# Side-chain replacements in a minibinder for a rhodanese domain-containing protein

The target was a rhodanese domain-containing protein from Alphaproteobacteria.

Target sequence: MSETGLVDLSPAEAKSWLDQGTAILIDVREPYEYGVERIPGALLFPLATFDPAALPCGGNQKIVLQCGTSKRSGIAAQRMIDAGCPVVYHIKGGLAAWKEAGLPLLGINPTTGAIEAKIP

Starting binder: QLSPEQLEKDNEELFEEQARILRRIIEISGGKKILRKMKKIFLKLAESFSIDKEIEEKILKKYLQ

Predicted starting complex, target first:
Amino acid sequence: MSETGLVDLSPAEAKSWLDQGTAILIDVREPYEYGVERIPGALLFPLATFDPAALPCGGNQKIVLQCGTSKRSGIAAQRMIDAGCPVVYHIKGGLAAWKEAGLPLLGINPTTGAIEAKIP
Amino acid sequence: QLSPEQLEKDNEELFEEQARILRRIIEISGGKKILRKMKKIFLKLAESFSIDKEIEEKILKKYLQ
């Protein structure tokens, strides 16, 4: 059995893969959005400069894309598929769904201004 | 309103966080090809965060050598 194309993951599935070390999570949002809050360990790679050739497609680790909802990550995923990646994943519903699922974030503490881990 | 100095410092912290993430990706994945790919992303991120060249070089040496 092989998967091809863009595959939707739930936030829980994505978290499981990240915890196991089997996925690289790519946040395609803008730097200012990333600075406010983000999934721990997500690498920022904004859509405007997104380059599929810079990512290790087809390797041992799965590529999981993410944005605020899933619109921008779908665009980035299509660019990877067009460049020859056989399968790409994204978090269905993006950061919004991640937060709804109660999964951990890094964000700014509004009282102290410090970056801290949060559970929504 | 953030001053230019405060914005520059925030960007440096975010950029260094990216370098730590890139380092972890290299360690988990292994191999020379992944290092080269992560360096390419590193350079793109330095532009995105408007990182000073001297600071970029220090962070590169610390995390991606």

All structures and outcomes described here were predicted by computation, and none was checked by experiment.

## Round 1: Position 29

The first variant had asparagine in place of Ser29, a residue of the binder's first helix that only grazed the target's Ile24 and Gln61. It outperformed the start in silico and became the current lead. Asn29 hydrogen-bonded to the target's Gln61 and Asn60 backbone, probably because its longer amide side chain reached partners that serine could not.

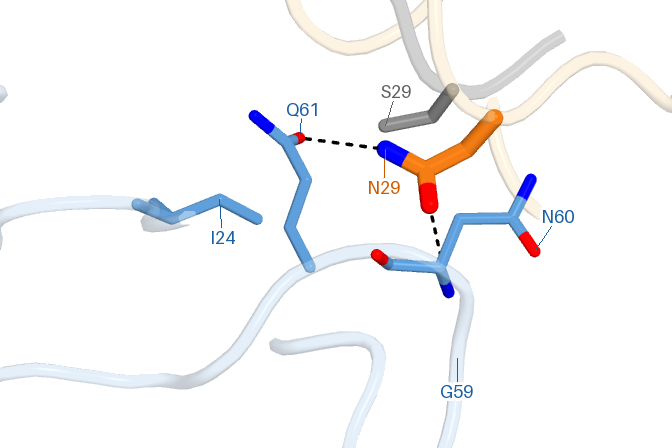
Asparagine (orange) in place of Ser29 (gray), with target residues Ile24, Asn60 and Gln61 in blue. These views use one predicted model apiece and draw its polar contacts as dashes; some don't hold up in repeat predictions, and the text doesn't count them.

## Round 2: Positions 2, 21 and 28

Valine went in place of Leu2, in a loop that brushed target Pro110. Leucine went in place of both Ile21 and Ile28 in the first helix, the former resting on target Gly41 and Leu43, the latter on target Gln61.

The calculation disfavored the combination, and it was dropped. Both leucines kept the old contacts, while Val2 had no stable partner. These small differences did not explain the decline.

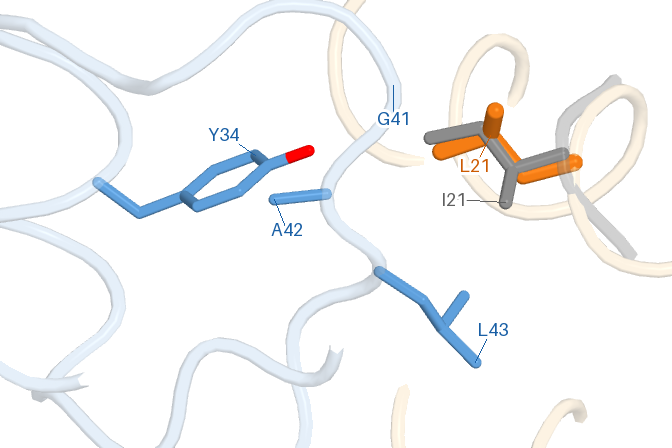
Leucine in place of Ile21, beside target Gly41 and Leu43.

## Round 3: Position 48

Alanine was tried in place of Ser48, a second-helix residue in faint contact with target Pro31 and Pro46. Predicted binding was about the same, so the current lead stayed. Ala48 still skimmed Pro31, and binder Leu14 gained contact with target Ile115. The serine hydroxyl apparently contributed little.

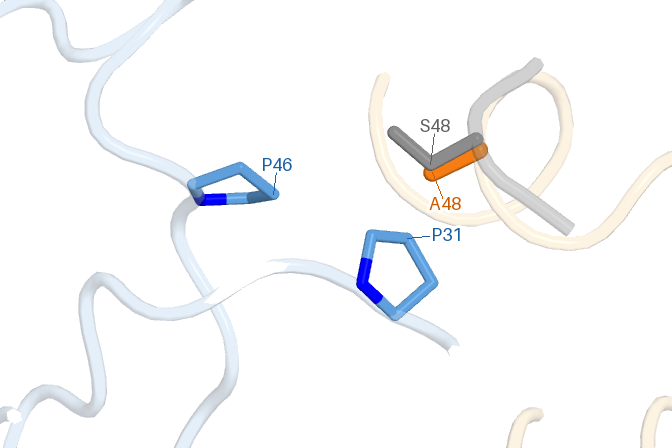
Alanine in place of Ser48, near target Pro31 and Pro46.

## Round 4: Position 37

This round put arginine in place of Lys37, which lay in the second helix against target Ala54. The calculation had no clear preference, and lysine was retained. Arg37 kept that contact and hydrogen-bonded to the target's Ala53 backbone, a bond that may have gained little over bonding to water.

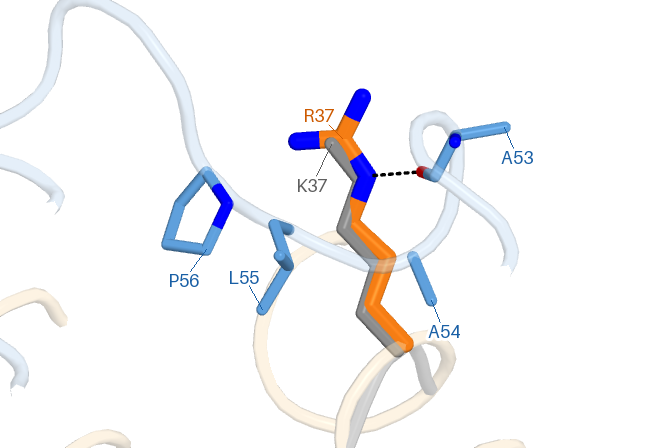
Arginine in place of Lys37, with target Ala53 and Ala54.

## Round 5: Positions 6, 21 and 48

The binder received threonine in place of Gln6, tyrosine in place of Ile21 and valine in place of Ser48. On the target, Gln6 of the first helix had grazed Thr112 and Gly113, Ile21 had covered Gly41 and Leu43, and Ser48 had brushed Pro31 and Pro46.

The variant performed on a par with the current lead in silico and was set aside. Tyr21 added contact with target Ala42 and a hydrogen bond to the Gly41 backbone, Val48 settled on Pro31, and Thr6 remained peripheral. Extra contacts alone did not ensure a better prediction.

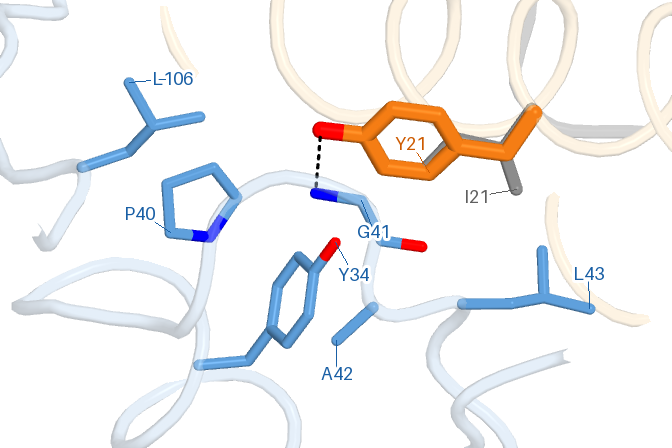
Tyrosine in place of Ile21, beside target Gly41, Ala42 and Leu43.

## Round 6: Positions 10 and 44

Leucine in place of Asp10 was paired with isoleucine in place of Lys44. Asp10, in the first helix, had leaned on target Ile108, and Lys44, in the second, on target Phe45.

The pair was predicted to stabilize the complex, and both entered the current lead. Each kept its old partner, while Leu10 also reached target Ile115 and Ile44 reached target Thr49. Binder Gln6 gained a hydrogen bond to the target's Thr111 backbone. Covering nonpolar surfaces without stripping water from charged groups plausibly helped, although neither replacement was tested alone.

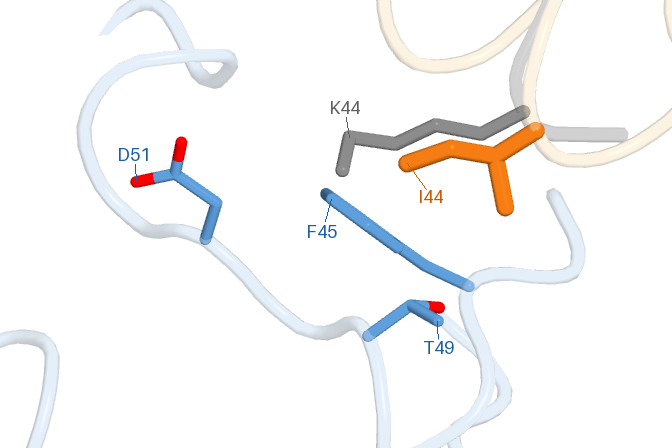
Isoleucine in place of Lys44, with target Phe45, Thr49 and Asp51.

## Round 7: Position 48

Glutamate went in place of Ser48, which scarcely met target Pro31. The modelled interaction stayed about as strong, and serine remained. Glu48 packed against target Pro31 and Pro46 but brought its negative charge near target Glu30, so repulsion may have offset the packing.

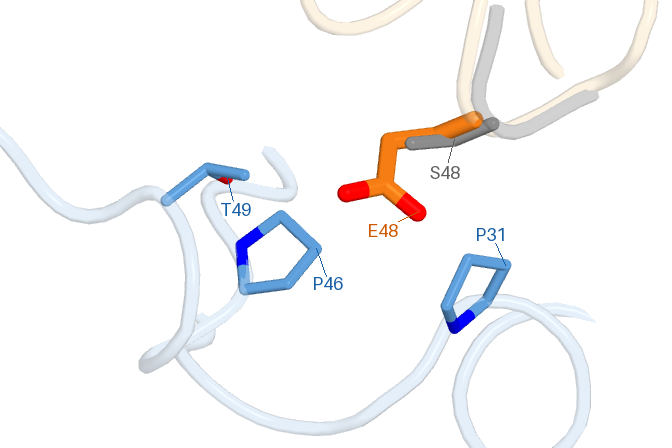
Glutamate in place of Ser48, near target Pro31, Pro46 and Thr49.

## Round 8: Positions 17 and 40

This variant carried isoleucine in place of Glu17 and tryptophan in place of Lys40. Glu17, in the first helix, had formed a salt bridge with target Arg38, and Lys40, in the second, another with target Asp51.

It was a far poorer predicted binder and was discarded. It could not be placed reliably on the target, leaving its contacts unknown. Loss of the charge pairs was a likely cause, though the bulk of tryptophan could also have mattered.

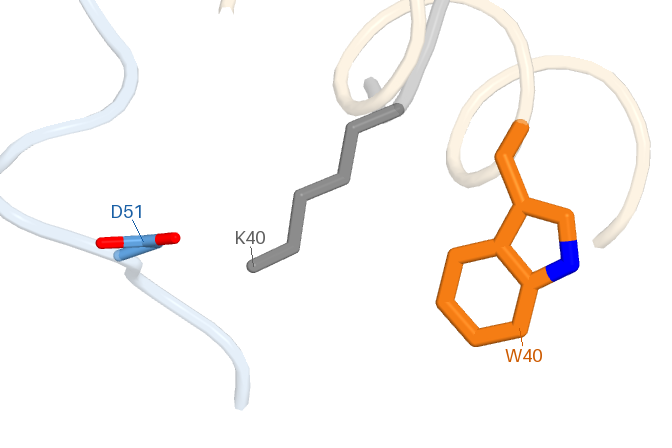
Tryptophan in place of Lys40, with target Asp51.

## Round 9: Positions 1 and 29

Histidine in place of Gln1 came with leucine in place of Asn29. The terminal Gln1 had hardly touched target Pro110, whereas Asn29 had contacted target Pro56 and hydrogen-bonded to target Asn60 and Gln61.

The modelled interaction got weaker, and neither replacement was kept. His1 found no lasting contact. Leu29 lay against target Ile24, Pro56 and Gln61, but the hydrogen bonds were gone, as was the one from binder Ile28's backbone to Asn60. Together with round 1, this suggested that the target loop preferred a polar partner.

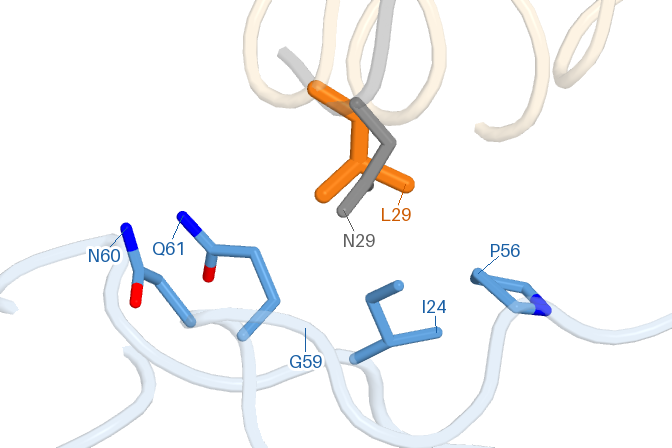
Leucine in place of Asn29, among target Ile24, Pro56, Asn60 and Gln61.

## Round 10: Positions 2, 22 and 37

The replacements were isoleucine in place of Leu2, phenylalanine in place of Leu22 in the first helix, and aspartate in place of Lys37. The old residues had touched target Gly113, Leu43 and Ala54, respectively.

The calculation strongly disfavored this set, so the current lead stood. Each new residue kept its partner, but binder Gln6, Lys40 and Ile41 lost their respective links to target Thr111, Asp51 and Leu43. The larger ring may have crowded the helices, or the reversed charge may have been unwelcome on the helix facing Asp51.

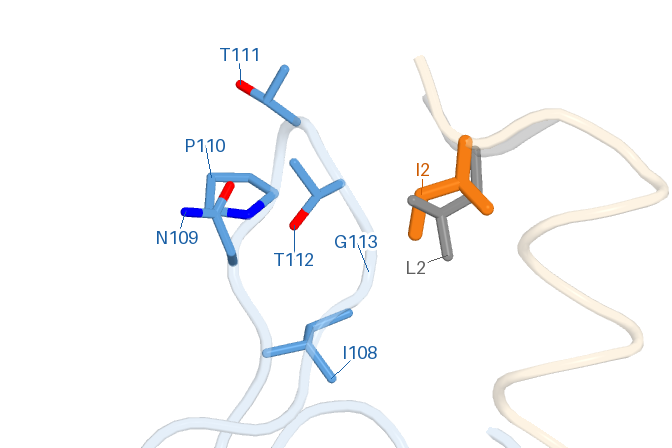
Isoleucine in place of Leu2, beside the target stretch from Ile108 to Gly113.

## Round 11: Positions 10 and 28

Histidine was put in place of Leu10, which covered target Ile108 and Ile115, and valine in place of Ile28, which engaged target Asn60 and Gln61. Predicted binding hardly moved, and neither was adopted. His10 traded the Ile115 contact for a hydrogen bond to the target's Gly113 backbone, perhaps an even exchange. Val28 preserved the packing on Gln61 and the bond to Asn60, which came from the binder's backbone.

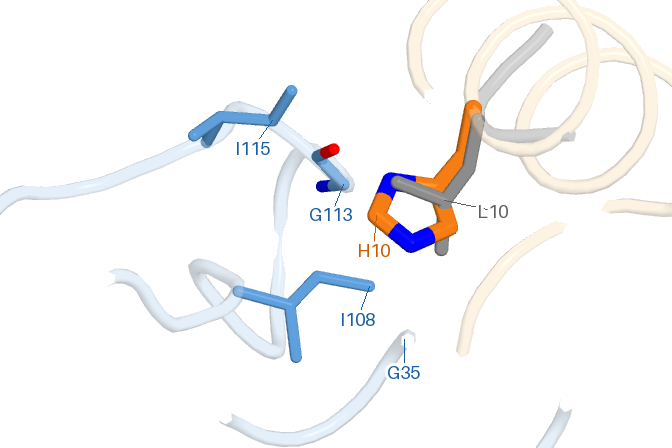
Histidine in place of Leu10, with target Ile108, Gly113 and Ile115.

## Round 12: Positions 2, 10 and 18

Histidine in place of Leu10 returned, now with serine in place of Leu2 and isoleucine in place of Gln18. On the target, Leu2 had touched Gly113, and Leu10 had touched Ile108 and Ile115. Gln18, in the first helix, had packed against target Tyr34 and Leu43 while hydrogen-bonding to Tyr34 and the Leu44 backbone.

This variant underperformed in silico and was dropped. Ser2 had no steady partner, His10 touched only Ile108, and Ile18 retained only the packing on Tyr34. Since histidine had been tolerated in round 11, the missing hydrogen bonds at position 18 were a plausible cause, though Ser2 may have contributed.

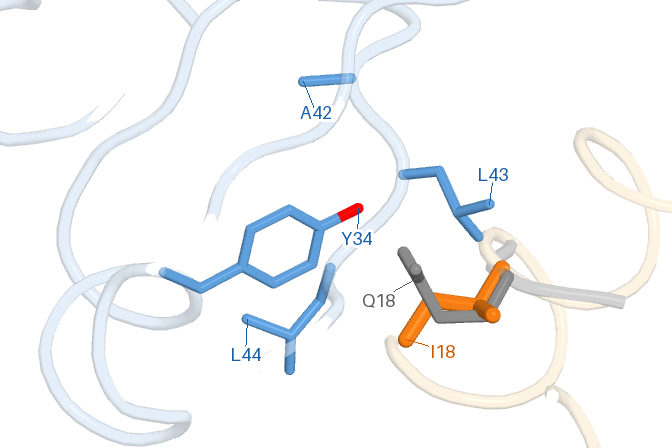
Isoleucine in place of Gln18, near target Tyr34, Leu43 and Leu44.

## Round 13: Position 10

Tyrosine was tested in place of Leu10, the partner of target Ile108 and Ile115. The calculation rated the two about equally, and leucine stayed. Tyr10 kept both contacts and hydrogen-bonded to the target's Arg38 and Gly35 backbone. However, binder Gln6 lost its bond to target Thr111 and binder Leu14 its contact with Gly35, possibly cancelling the gain.

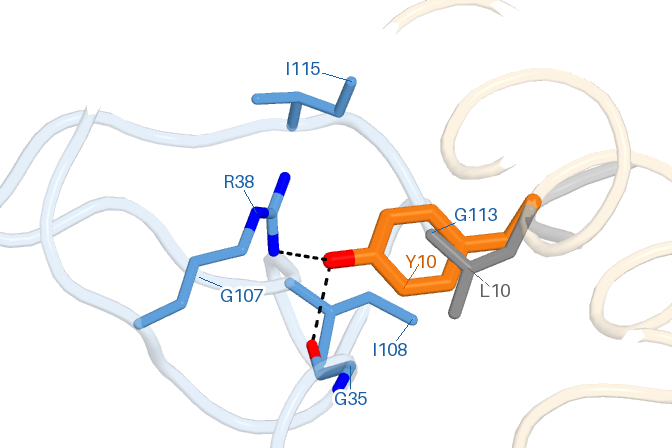
Tyrosine in place of Leu10, among target Gly35, Arg38, Ile108 and Ile115.

## Round 14: Position 45

The second helix received isoleucine in place of Leu45, which rested on target Leu44. The predicted stability of the complex was essentially unchanged, and the replacement was not kept. Ile45 met the same residue, suggesting that this nonpolar contact tolerated either branching pattern.

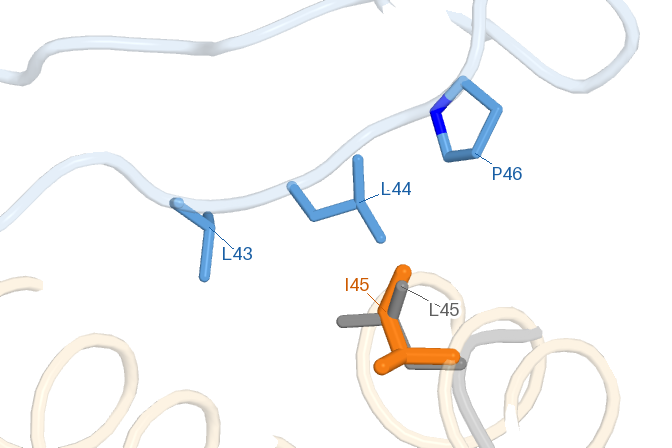
Isoleucine in place of Leu45, beside target Leu43, Leu44 and Pro46.

## Round 15: Position 48

Leucine went in place of Ser48, still in marginal contact with target Pro31. The result was a comparable predicted binder, leaving the current lead as it was. Leu48 covered target Pro31 and Pro46, but binder Phe49 lost Pro31 and binder Ile44 lost target Thr49. Packing seemed merely to have been redistributed.

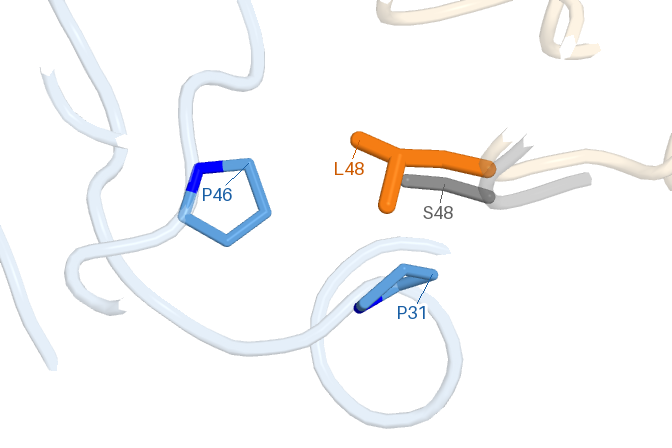
Leucine in place of Ser48, with target Pro31 and Pro46.

## Round 16: Positions 8, 18 and 48

This round combined lysine in place of Glu8, asparagine in place of Gln18 and alanine in place of Ser48. Glu8, in the first helix, had no persistent target contact. Gln18 had hydrogen-bonded to target Tyr34 and Leu44 and packed against Tyr34 and Leu43, while Ser48 had grazed target Pro31.

The modelled interaction got stronger, and all three joined the current lead. Asn18 kept the hydrogen bonds and the Leu43 contact but no longer packed against Tyr34, which binder Phe49 now reached. Lys8 made no steady contact, and Ala48 stayed marginal.

The shorter amide may have made room for Phe49, or the charge reversal at position 8 may have acted indirectly. Ala48 alone had been neutral in round 3, but no single replacement could be credited.

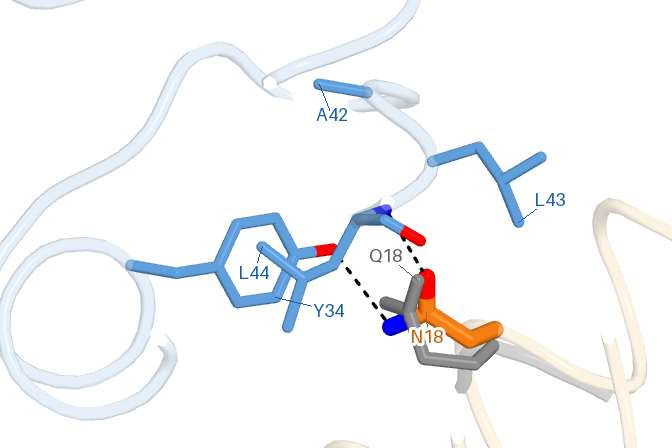
Asparagine in place of Gln18, near target Tyr34, Leu43 and Leu44.

## Round 17: Position 49

Aspartate was put in place of Phe49, whose ring extended from the second helix onto target Pro31, Tyr34 and Leu44. The replacement was predicted to destabilize the complex severely and was rejected. Asp49 held no stable contact with the target, presumably because a short, charged side chain could not cover this largely nonpolar patch.

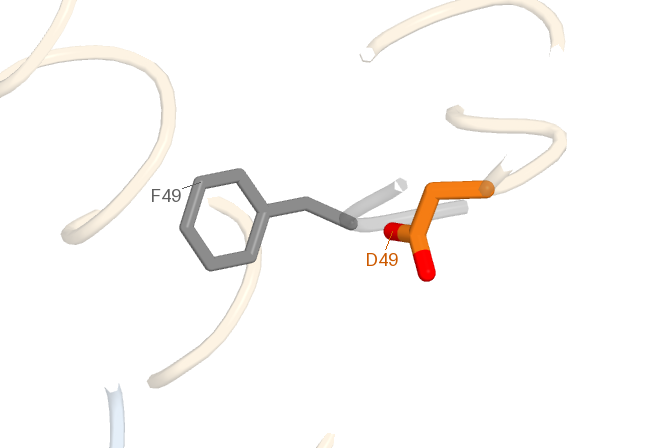
Aspartate in place of Phe49, with the old binder laid onto the new pose and no target residue near enough to be drawn.

## Round 18: Position 41

Leucine was tried in place of Ile41, a second-helix residue lying on target Leu43, Phe45 and Ala54. The variant roughly matched the current lead in silico, and isoleucine was retained. Leu41 lost Ala54, and binder Ile44 lost target Thr49. New contacts from binder Lys37 to target Ala53, Leu55 and Pro56 may have compensated.

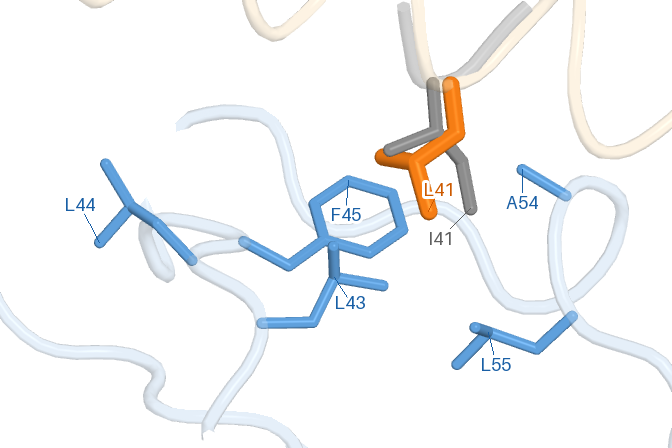
Leucine in place of Ile41, with target Leu43, Phe45 and Ala54.

## The final design and what the predictions favor

The best design overall came from round 16 and was a far better predicted binder than the start. It carried Asn29 from round 1, Leu10 and Ile44 from round 6, and Lys8, Asn18 and Ala48 from round 16.

Final binder: QLSPEQLKKLNEELFEENARILRRIIEINGGKKILRKMKKIFLILAEAFSIDKEIEEKILKKYLQ

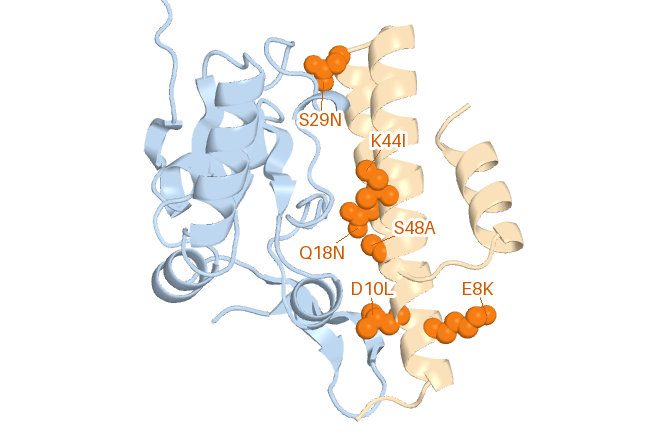
The final complex, with the target pale blue, the binder pale orange and side chains that differ from the start as orange spheres.

The predictions favor a broad nonpolar face spanning both binder helices. The clearest requirement is a large hydrophobic side chain such as Phe49 over target Pro31, Tyr34 and Leu44. Binder Ile21, Leu22, Ile41, Ile44 and Leu45 cover the target's Leu43 to Phe45 stretch. Position 10 suits a sizeable uncharged residue facing target Ile108, with leucine, tyrosine and histidine faring similarly.

Around that face, the predictions favor matched polar groups: asparagine at binder position 18 for target Tyr34 and the Leu44 backbone, and asparagine at 29 for target Asn60 and Gln61. They also favor keeping binder Glu17 and Lys40 opposite target Arg38 and Asp51. Position 48 tolerates varied side chains with little predicted benefit.

The changes to avoid are aspartate at position 49 and, judging only from combined replacements, nonpolar residues at 18 or 29, removal of both salt bridges, and phenylalanine at 22 together with aspartate at 37.